User: The target is an iron chaperone from Devosia sp., and the binder is a 76-residue minibinder.
Target sequence: MTVEPDNAGVAGSAAVDAYLARTPEPFRQAMADIRALLRSAAPDAREALVYGVPGIRQKGPLVCYAAFKAHCGFYPMDPVLLERFAPELTGFKTAKGTIQFTPDQPVPADLILRIVAARLEQDKAKGGRRG
Starting binder sequence: NNFSGLSREDLEEKFPGFLDSAVRLYMRGKLPRVEIFIFAMSVLRAYGVPEENVEEYADELFDLFMKRVEEKRRRQ

Backbone model:
Amino acid sequence: MTVEPDNAGVAGSAAVDAYLARTPEPFRQAMADIRALLRSAAPDAREALVYGVPGIRQKGPLVCYAAFKAHCGFYPMDPVLLERFAPELTGFKTAKGTIQFTPDQPVPADLILRIVAARLEQDKAKGGRRG
Amino acid sequence: NNFSGLSREDLEEKFPGFLDSAVRLYMRGKLPRVEIFIFAMSVLRAYGVPEENVEEYADELFDLFMKRVEEKRRRQ
Repeated sequence: MTVEPDNAGVAGSAAVDAYLARTPEPFRQAMADIRALLRSAAPDAREALVYGVPGIRQKGPLVCYAAFKAHCGFYPMDPVLLERFAPELTGFKTAKGTIQFTPDQPVPADLILRIVAARLEQDKAKGGRRG
Repeated sequence: NNFSGLSREDLEEKFPGFLDSAVRLYMRGKLPRVEIFIFAMSVLRAYGVPEENVEEYADELFDLFMKRVEEKRRRQ
């Protein structure tokens, strides 16, 4: 009942396009870089605005990313998974389910790819799709 | 507490403190929407909701939160 509208395809990507267009540099490029990594790591996932920020979905939300006034966020959407990667997140401010970064200190691309791969595995284990 | 099969109405009755706080934090610019969803998950886990239900219930709480935000905006 209370799920994101099922408009991921072209409509979902258009919403992400609009978000990026409204985002000032250098944050826009940081968002675009994450977007490209996500397309590579999860080619079958659907782009959307997820809880008001860019993200990708399969059965459920996989990851989200956002630009704010003074920082960016990358959201694995699972605090337990984030604990697994904690040794590699030294130097980033983390909170439950959140990695804060800035364009001059982005989350390493390899780390993003591995987080997405882990989220895809968790999503495959879930029951019915939320649409 | 049995947290299996909760309806949206059940969640609204069981988590009014979350909804009040979420609206206040968001409307005051303290948390963005995506972090309200994460906050909902943390609250549900703290109350002992089984992990298998946390994401679904957080999504319902998020929709309830957004409904209240939209109602407040229409009155302004």
The structures and the verdicts here are both a prediction model's opinion of the interface, not laboratory measurements. The first design carries Glu56→Lys/Asp59→Tyr, both on the binder's helix 4. How does it fare?

Advisor: It is a poorer predicted binder than the start, so the start remains the best design so far. In the start, binder Asp59 hydrogen-bonds to target Tyr51, while Glu56 has no lasting target contact. With both mutations, the model can't place the interface reliably. Tyr59 is bulkier and lacks aspartate's charge, which may not suit this spot, but the two changes aren't separated.

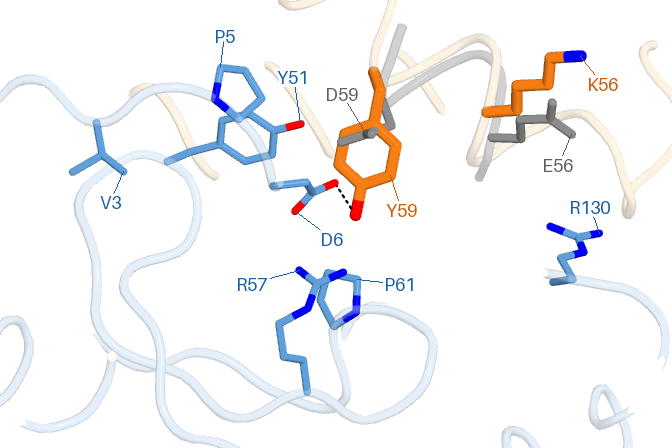
Binder mutations Asp59→Tyr and Glu56→Lys near target Tyr51, Arg57 and Pro61, with old side chains gray, new ones orange and target residues blue. Dashes in these pictures mark polar contacts in a single prediction; the text follows the consensus of the predictions, so the two can differ.

User: What about Arg8→Asn/Pro32→Ala/Asp59→Glu/Phe62→Pro, again on the starting design?

Advisor: Computed binding goes down sharply, and the start is kept. Pro32, in the loop before helix 3, packs against target Phe68; Phe62, on helix 4, packs against target Tyr51. Arg8 touches nothing steadily. No trustworthy interface is predicted for the variant. Proline tends to disrupt helices, so Phe62→Pro is a plausible culprit, though four changes came together.

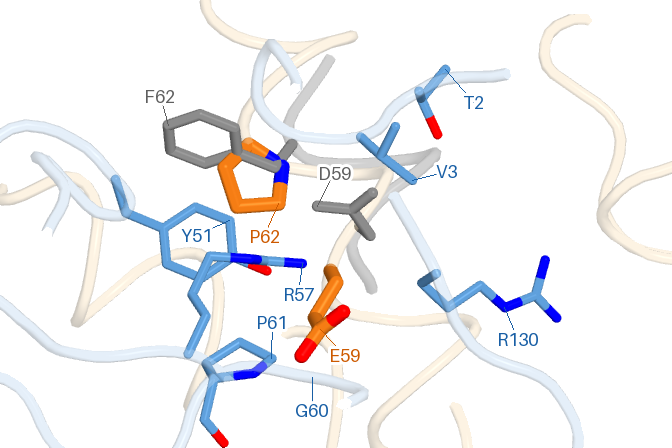
Binder mutations Asp59→Glu and Phe62→Pro near target Tyr51, Arg57 and Pro61, with the variant laid onto the earlier design's pose.

User: Next is Gly17→Ala/Phe37→Val. Position 17 is on helix 2 and position 37 on helix 3. Does trimming Phe37 matter?

Advisor: This pair is predicted to be advantageous, and it becomes the best design so far. Phe37 packs on target Tyr51 and Met77; Val37 keeps only Tyr51. Residue 17 has no steady target contact either way. The contacts alone don't explain the gain. Alanine generally favors helices more than glycine does, so a steadier helix 2 is one possible contribution.

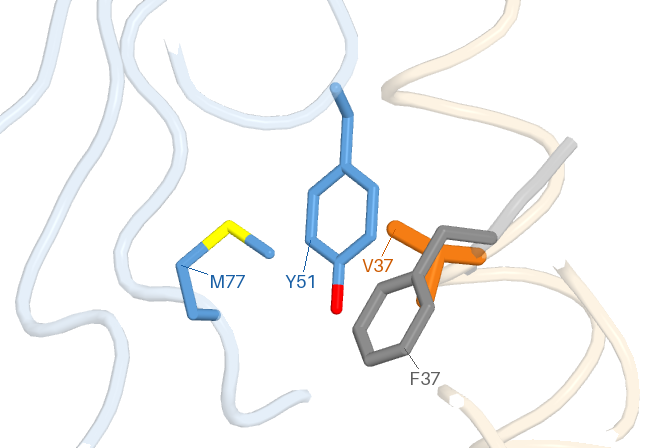
Binder mutation Phe37→Val beside target Tyr51 and Met77.

User: With Ala17 and Val37 in place, how does Arg28→Ser/Asn53→Lys/Glu55→Asp do?

Advisor: It is expected to be a weaker binder, so it isn't carried forward. Glu55, on helix 4, forms salt bridges with target Arg119 and Lys126. Asp55 holds only Lys126, perhaps because its side chain is shorter. Positions 28 and 53 have no steady target contact before or after, but their share in the result can't be ruled out.

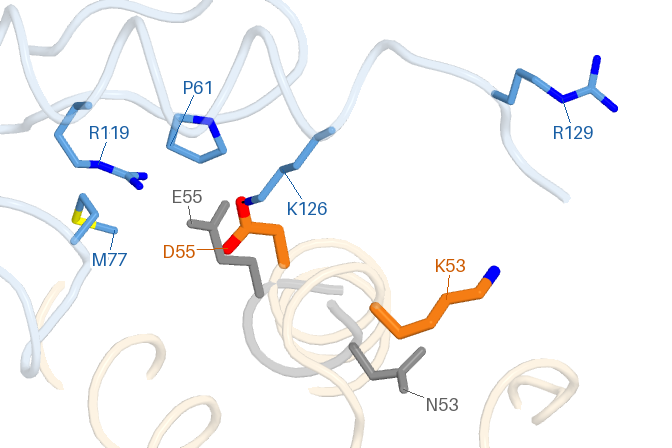
Binder mutations Glu55→Asp and Asn53→Lys near target Arg119, Lys126 and Arg129.

User: Then consider Arg33→Ile/Glu55→Gln/Glu70→Trp. Can position 55 do without its charge?

Advisor: The combination is predicted to be severely damaging, and the best design so far stands. Glu55's two salt bridges are the main contacts at stake: Arg33 only grazes target Tyr51, and Glu70 has no steady contact. The predicted pose is too uncertain to read new contacts from. Glutamine can't form a salt bridge, which may contribute, but the other two mutations could matter too.

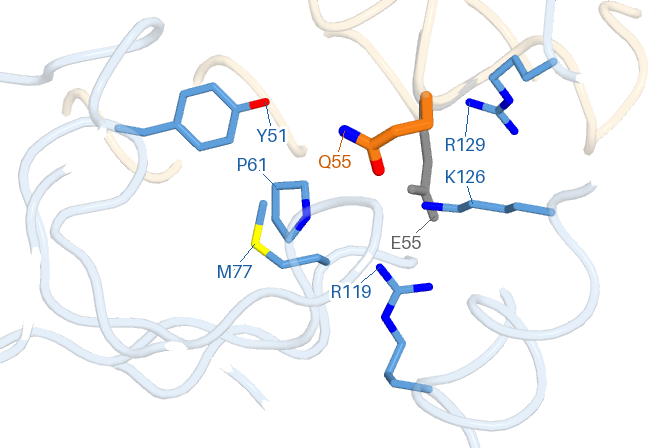
Binder mutation Glu55→Gln near target Pro61, Arg119 and Lys126, with the variant laid onto the earlier design's pose.

User: What happens with Val34→Lys/Glu35→Asp/Val37→Ile/Glu52→Ile?

Advisor: It is a much poorer predicted binder and is dropped. Val34, on helix 3, nestles among target Tyr51, Val53, Cys64 and Tyr75, and its backbone hydrogen-bonds to the backbone of Tyr51. Next to it, Glu35 hydrogen-bonds to and packs on target Tyr75. Val37 packs on Tyr51, and Glu52 lightly touches Arg129. The model loses confidence in the whole arrangement. A charged lysine probably suits Val34's largely nonpolar surroundings badly, though this set doesn't isolate it.

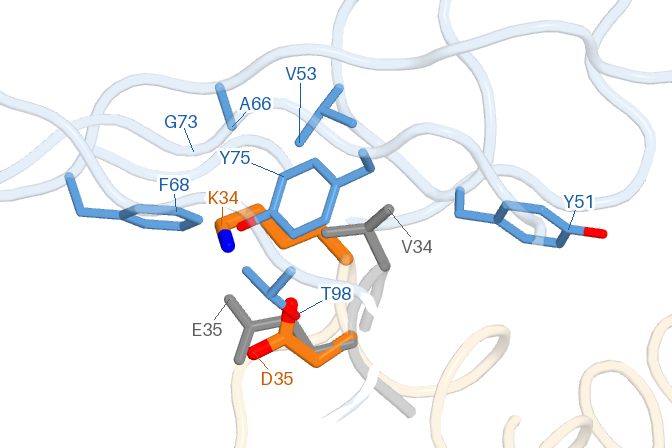
Binder mutations Val34→Lys and Glu35→Asp near target Tyr51, Val53 and Tyr75, with the variant laid onto the earlier design's pose.

User: Would greasier replacements work, as in Pro32→Ile/Val34→Met/Ser42→Met/Phe62→Thr?

Advisor: Not in this set: predicted binding weakens greatly, and the best design so far is unchanged. Pro32's packing on target Phe68, Val34's cluster of contacts and Phe62's packing on Tyr51 are all put at risk, and no dependable pose replaces them. Ser42 only brushes Pro79. Threonine is smaller and more polar than phenylalanine, so lost packing at 62 is one possible reason.

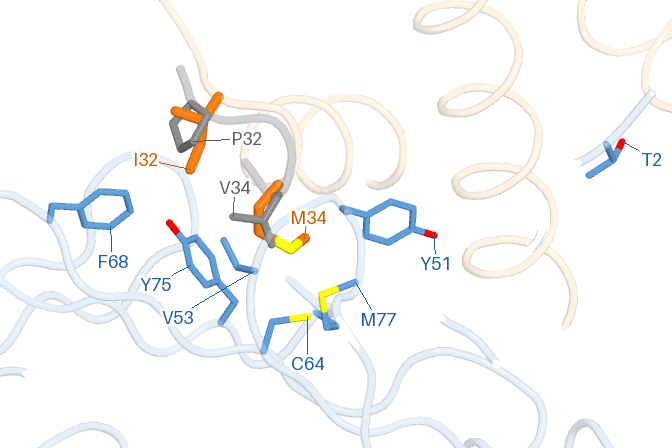
Binder mutations Val34→Met and Pro32→Ile near target Tyr51, Val53, Phe68 and Tyr75.

User: How about Arg33→Glu/Glu55→Asp?

Advisor: This design is predicted to weaken binding, and it is set aside. Glu33 makes only slight contact with target Tyr51 and Gly52, little more than Arg33 did. As before, Asp55 keeps the salt bridge to Lys126 but loses the one to Arg119. That lost charge pairing may explain part of the drop, but the pair doesn't test either mutation alone.

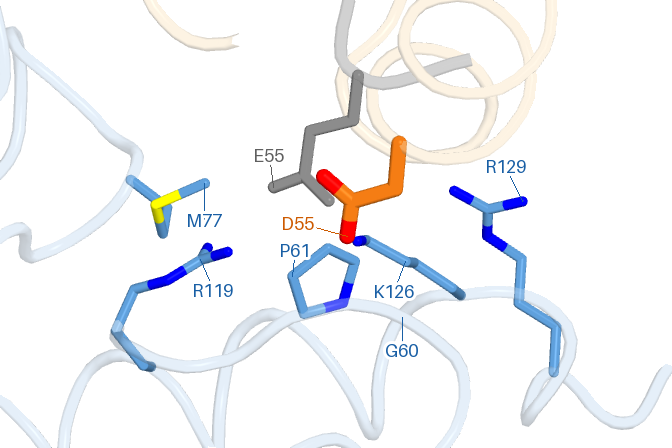
Binder mutation Glu55→Asp near target Pro61, Arg119 and Lys126.

User: Does an aromatic residue help opposite target Phe68? The design is Pro32→Tyr/Arg33→Gly.

Advisor: Computed binding goes down, so Pro32 and Arg33 stay. Tyr32 still packs on target Phe68, Gly33 still only skims Tyr51, and Val34 even gains packing on Met77. The contacts therefore don't account for the loss. Glycine is flexible and could loosen the start of helix 3, but that is only an inference.

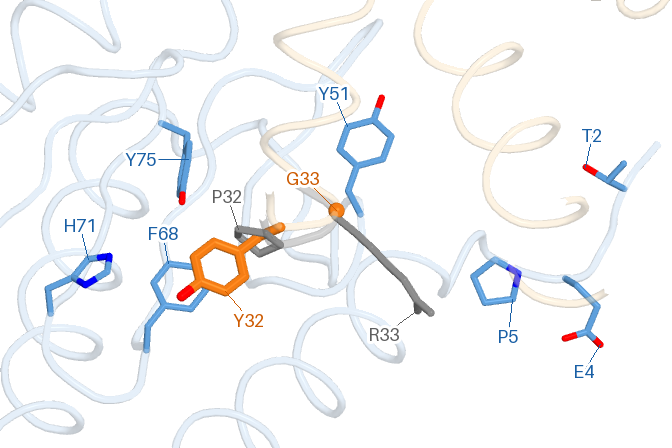
Binder mutations Pro32→Tyr and Arg33→Gly near target Tyr51, Phe68 and Tyr75.

User: Glutamine returns at 55 in Arg33→Leu/Glu55→Gln. Is the result any different?

Advisor: It is still a poorer predicted binder, though here the new contacts can be read. The pose shifts, and Leu33 now packs on target Tyr51. Gln55 hydrogen-bonds to Arg119 and to the backbone of Pro61, and packs on Pro61. Both salt bridges are gone, however, and the neutral side chain may not make up for them. The best design so far keeps Glu55.

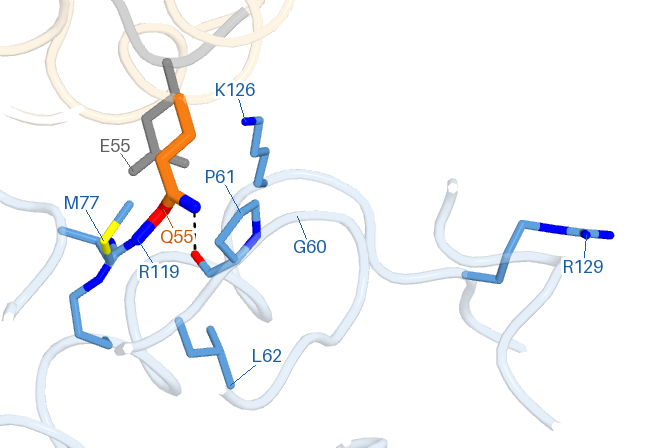
Binder mutation Glu55→Gln near target Pro61, Arg119 and Lys126.

User: What does Val34→Thr/Glu35→Pro/Glu55→Val/Phe62→Leu do?

Advisor: It is predicted to be heavily damaging and isn't adopted. The four positions account for the contacts with target Val53, Cys64 and Tyr75, the salt bridges to Arg119 and Lys126, and much of the packing on Tyr51. The model finds no convincing interface afterwards. Proline within helix 3 and the loss of charge at 55 are both plausible problems, and the set can't rank them.

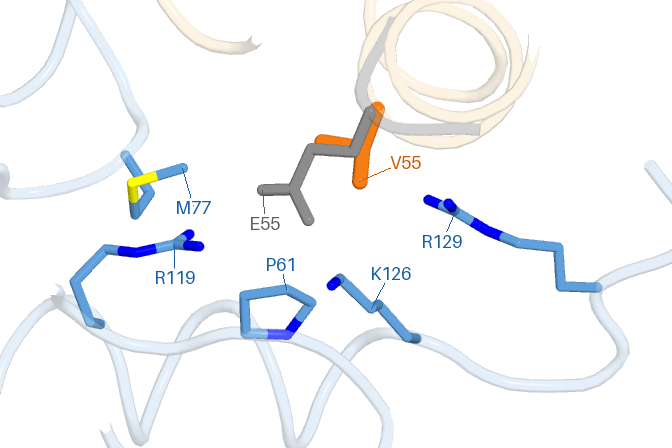
Binder mutation Glu55→Val near target Arg119 and Lys126, with the variant laid onto the earlier design's pose.

User: Could larger aromatics fill the site better, with Arg33→Leu/Val34→Phe/Glu35→Tyr/Glu56→Asn?

Advisor: The prediction says no: this is expected to be a far weaker binder, and the best design so far holds. Val34 already contacts four target residues, Glu35 hydrogen-bonds to Tyr75, and Glu56 packs on Arg129. None of these contacts can be confirmed in the variant. Phenylalanine may simply be too large for valine's place, but that mutation isn't tested alone.

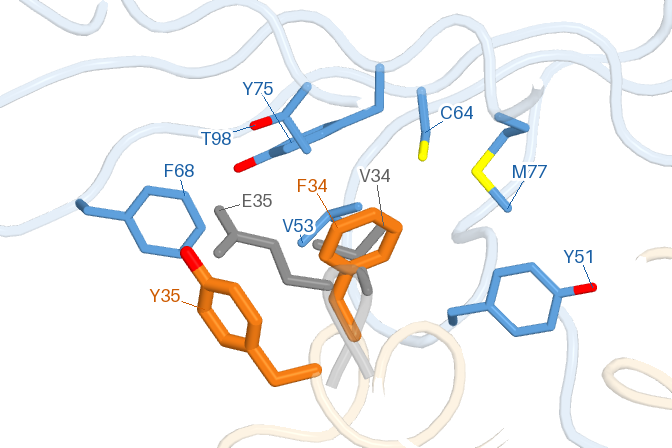
Binder mutations Val34→Phe and Glu35→Tyr near target Tyr51, Val53, Cys64 and Tyr75.

User: And a gentler change at 34, within Val34→Leu/Glu55→Arg/Asp59→Asn/Arg73→His?

Advisor: Computed binding again falls steeply, and nothing is carried forward. Glu55→Arg puts a positive charge where the binder had faced target Arg119 and Lys126, so repulsion is a likely contributor. Asp59 also gives up its charge beside Tyr51, while Arg73 had no steady contact. With the pose unreliable, the effect of Leu34 can't be judged.

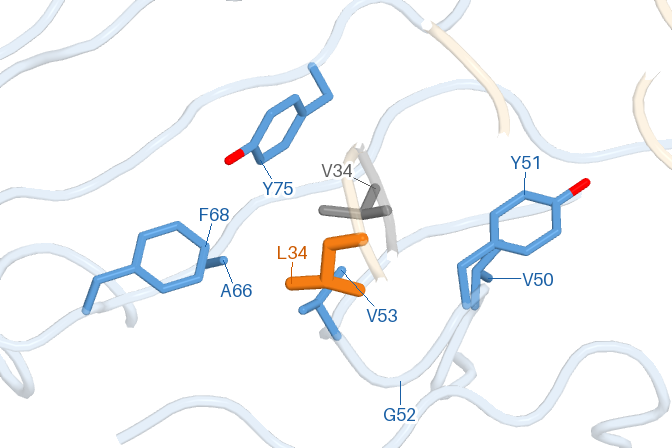
Binder mutation Val34→Leu near target Tyr51, Val53 and Tyr75, with the variant laid onto the earlier design's pose.

User: Now Ile38→Leu/Glu51→Tyr/Lys72→Glu. What changes at the target?

Advisor: This is a better predicted binder and becomes the best design so far. On helix 3, Ile38 packs on target Tyr75 and Gly97; Leu38 keeps both and adds Met77. On helix 4, Glu51 sits near the like-charged Asp78, whereas Tyr51 hydrogen-bonds to Asp78 and Gln122. Removing that repulsion may help. The pose also shifts and Val34 gains Met77, so the credit is shared. Residue 72 has no steady contact.

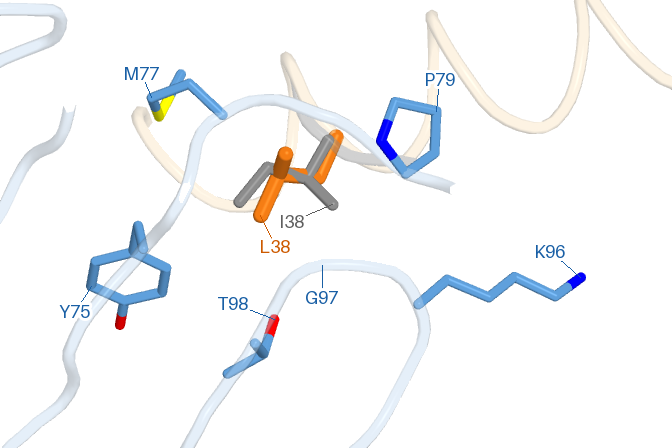
Binder mutation Ile38→Leu near target Tyr75, Met77 and Gly97.

User: Starting from that design, does Leu38→Phe/Asp59→Thr/Glu60→Leu/Asp63→Glu add anything?

Advisor: It adds contacts, yet it is a poorer predicted binder, so Leu38 stays. Phe38 reaches target Tyr51 and Cys64 as well as Leu38's partners, and Phe39 and Ser42 now pack on Lys96. But the pose shifts: Val34 loses its backbone hydrogen bond to Tyr51 and its packing on Cys64 and Met77. Thr59 barely meets Tyr51, Glu63 loses a faint touch on Met1 and Thr2, and residue 60 contacts nothing steadily. The bulkier Phe38 may disturb Val34's fit.

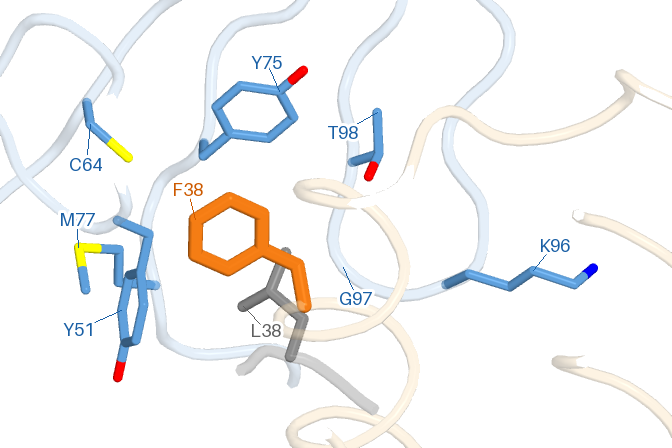
Binder mutation Leu38→Phe near target Tyr51, Cys64, Tyr75 and Met77.

User: What about Val37→Ala/Phe39→Tyr/Glu55→Asp/Asp59→Glu?

Advisor: This set is predicted to strengthen binding, and it replaces the best design so far. Glu59 trades Asp59's hydrogen bond to target Tyr51 for a salt bridge with Arg57, perhaps thanks to its longer side chain. Asp55 packs on Pro61 and keeps Lys126 but not Arg119, to which binder Tyr51 now hydrogen-bonds. Met41 gains packing on Met77. Ala37 still packs on Tyr51, and Tyr39 has no steady contact. Val34 loses its backbone hydrogen bond and its packing on Cys64 and Met77, so the gain isn't free, and no single mutation can claim it.

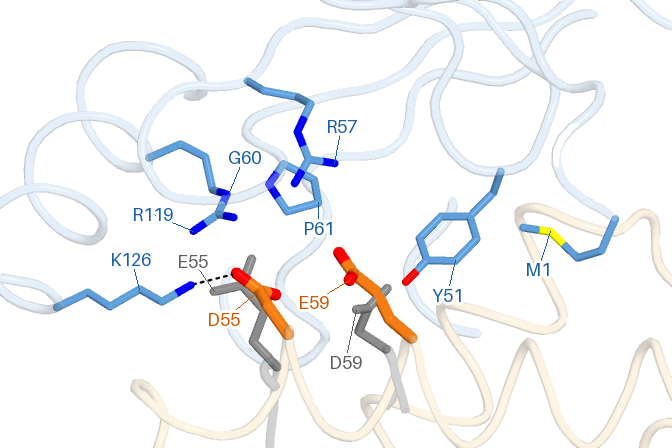
Binder mutations Glu55→Asp and Asp59→Glu near target Arg57, Pro61, Arg119 and Lys126.

User: Which design is the overall best?

Advisor: That one. It is a far better predicted binder than the start, with a confidently predicted interface, and it combines the mutations from all three improved designs.
Final binder sequence: NNFSGLSREDLEEKFPAFLDSAVRLYMRGKLPRVEIALYAMSVLRAYGVPYENVDEYAEELFDLFMKRVEEERRRQ

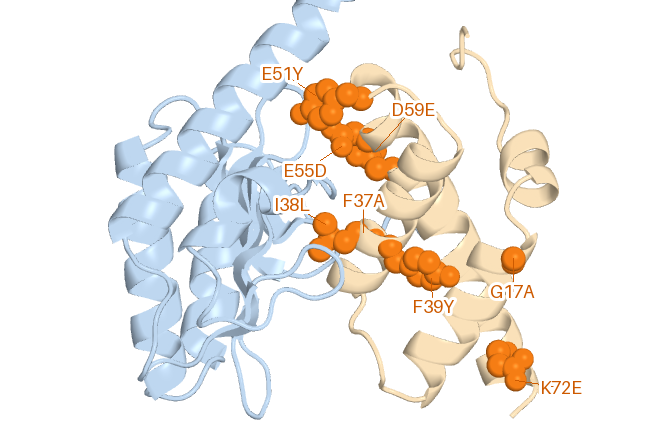
The whole final complex, with the target pale blue, the binder pale orange and the side chains that differ from the start as orange spheres.

User: So what does this target want from a binder?

Advisor: The predictions favor a compact, mostly nonpolar helix 3 against target Tyr51, Val53, Tyr75 and Met77. Val34 is central: Lys, Met, Thr, Phe and Leu there all appear in much poorer designs, though never alone. Leu38 and Met41 add packing, and a small residue at 37 is tolerated. Glu35 is worth keeping for Tyr75, and Pro32 for Phe68. On helix 4, Phe62 is best left to pack on Tyr51.

The rest of helix 4 calls for matched charge and polarity. Position 55 should stay acidic, facing Lys126: every design with a neutral or positive residue there does worse. Glu or Asp can serve, but Asp appears in two poorer designs before the final one, so its value seems to depend on context. Glu59 suits Arg57 in the final design, although it also appears in an early failure alongside Phe62→Pro. Tyr51 on the binder looks better than an acid near Asp78. What to avoid is charge at 34, proline within the helices, positive charge facing Arg119 and Lys126, and extra bulk that might shift Val34. Because most mutations were tested in groups, these are leanings rather than rules.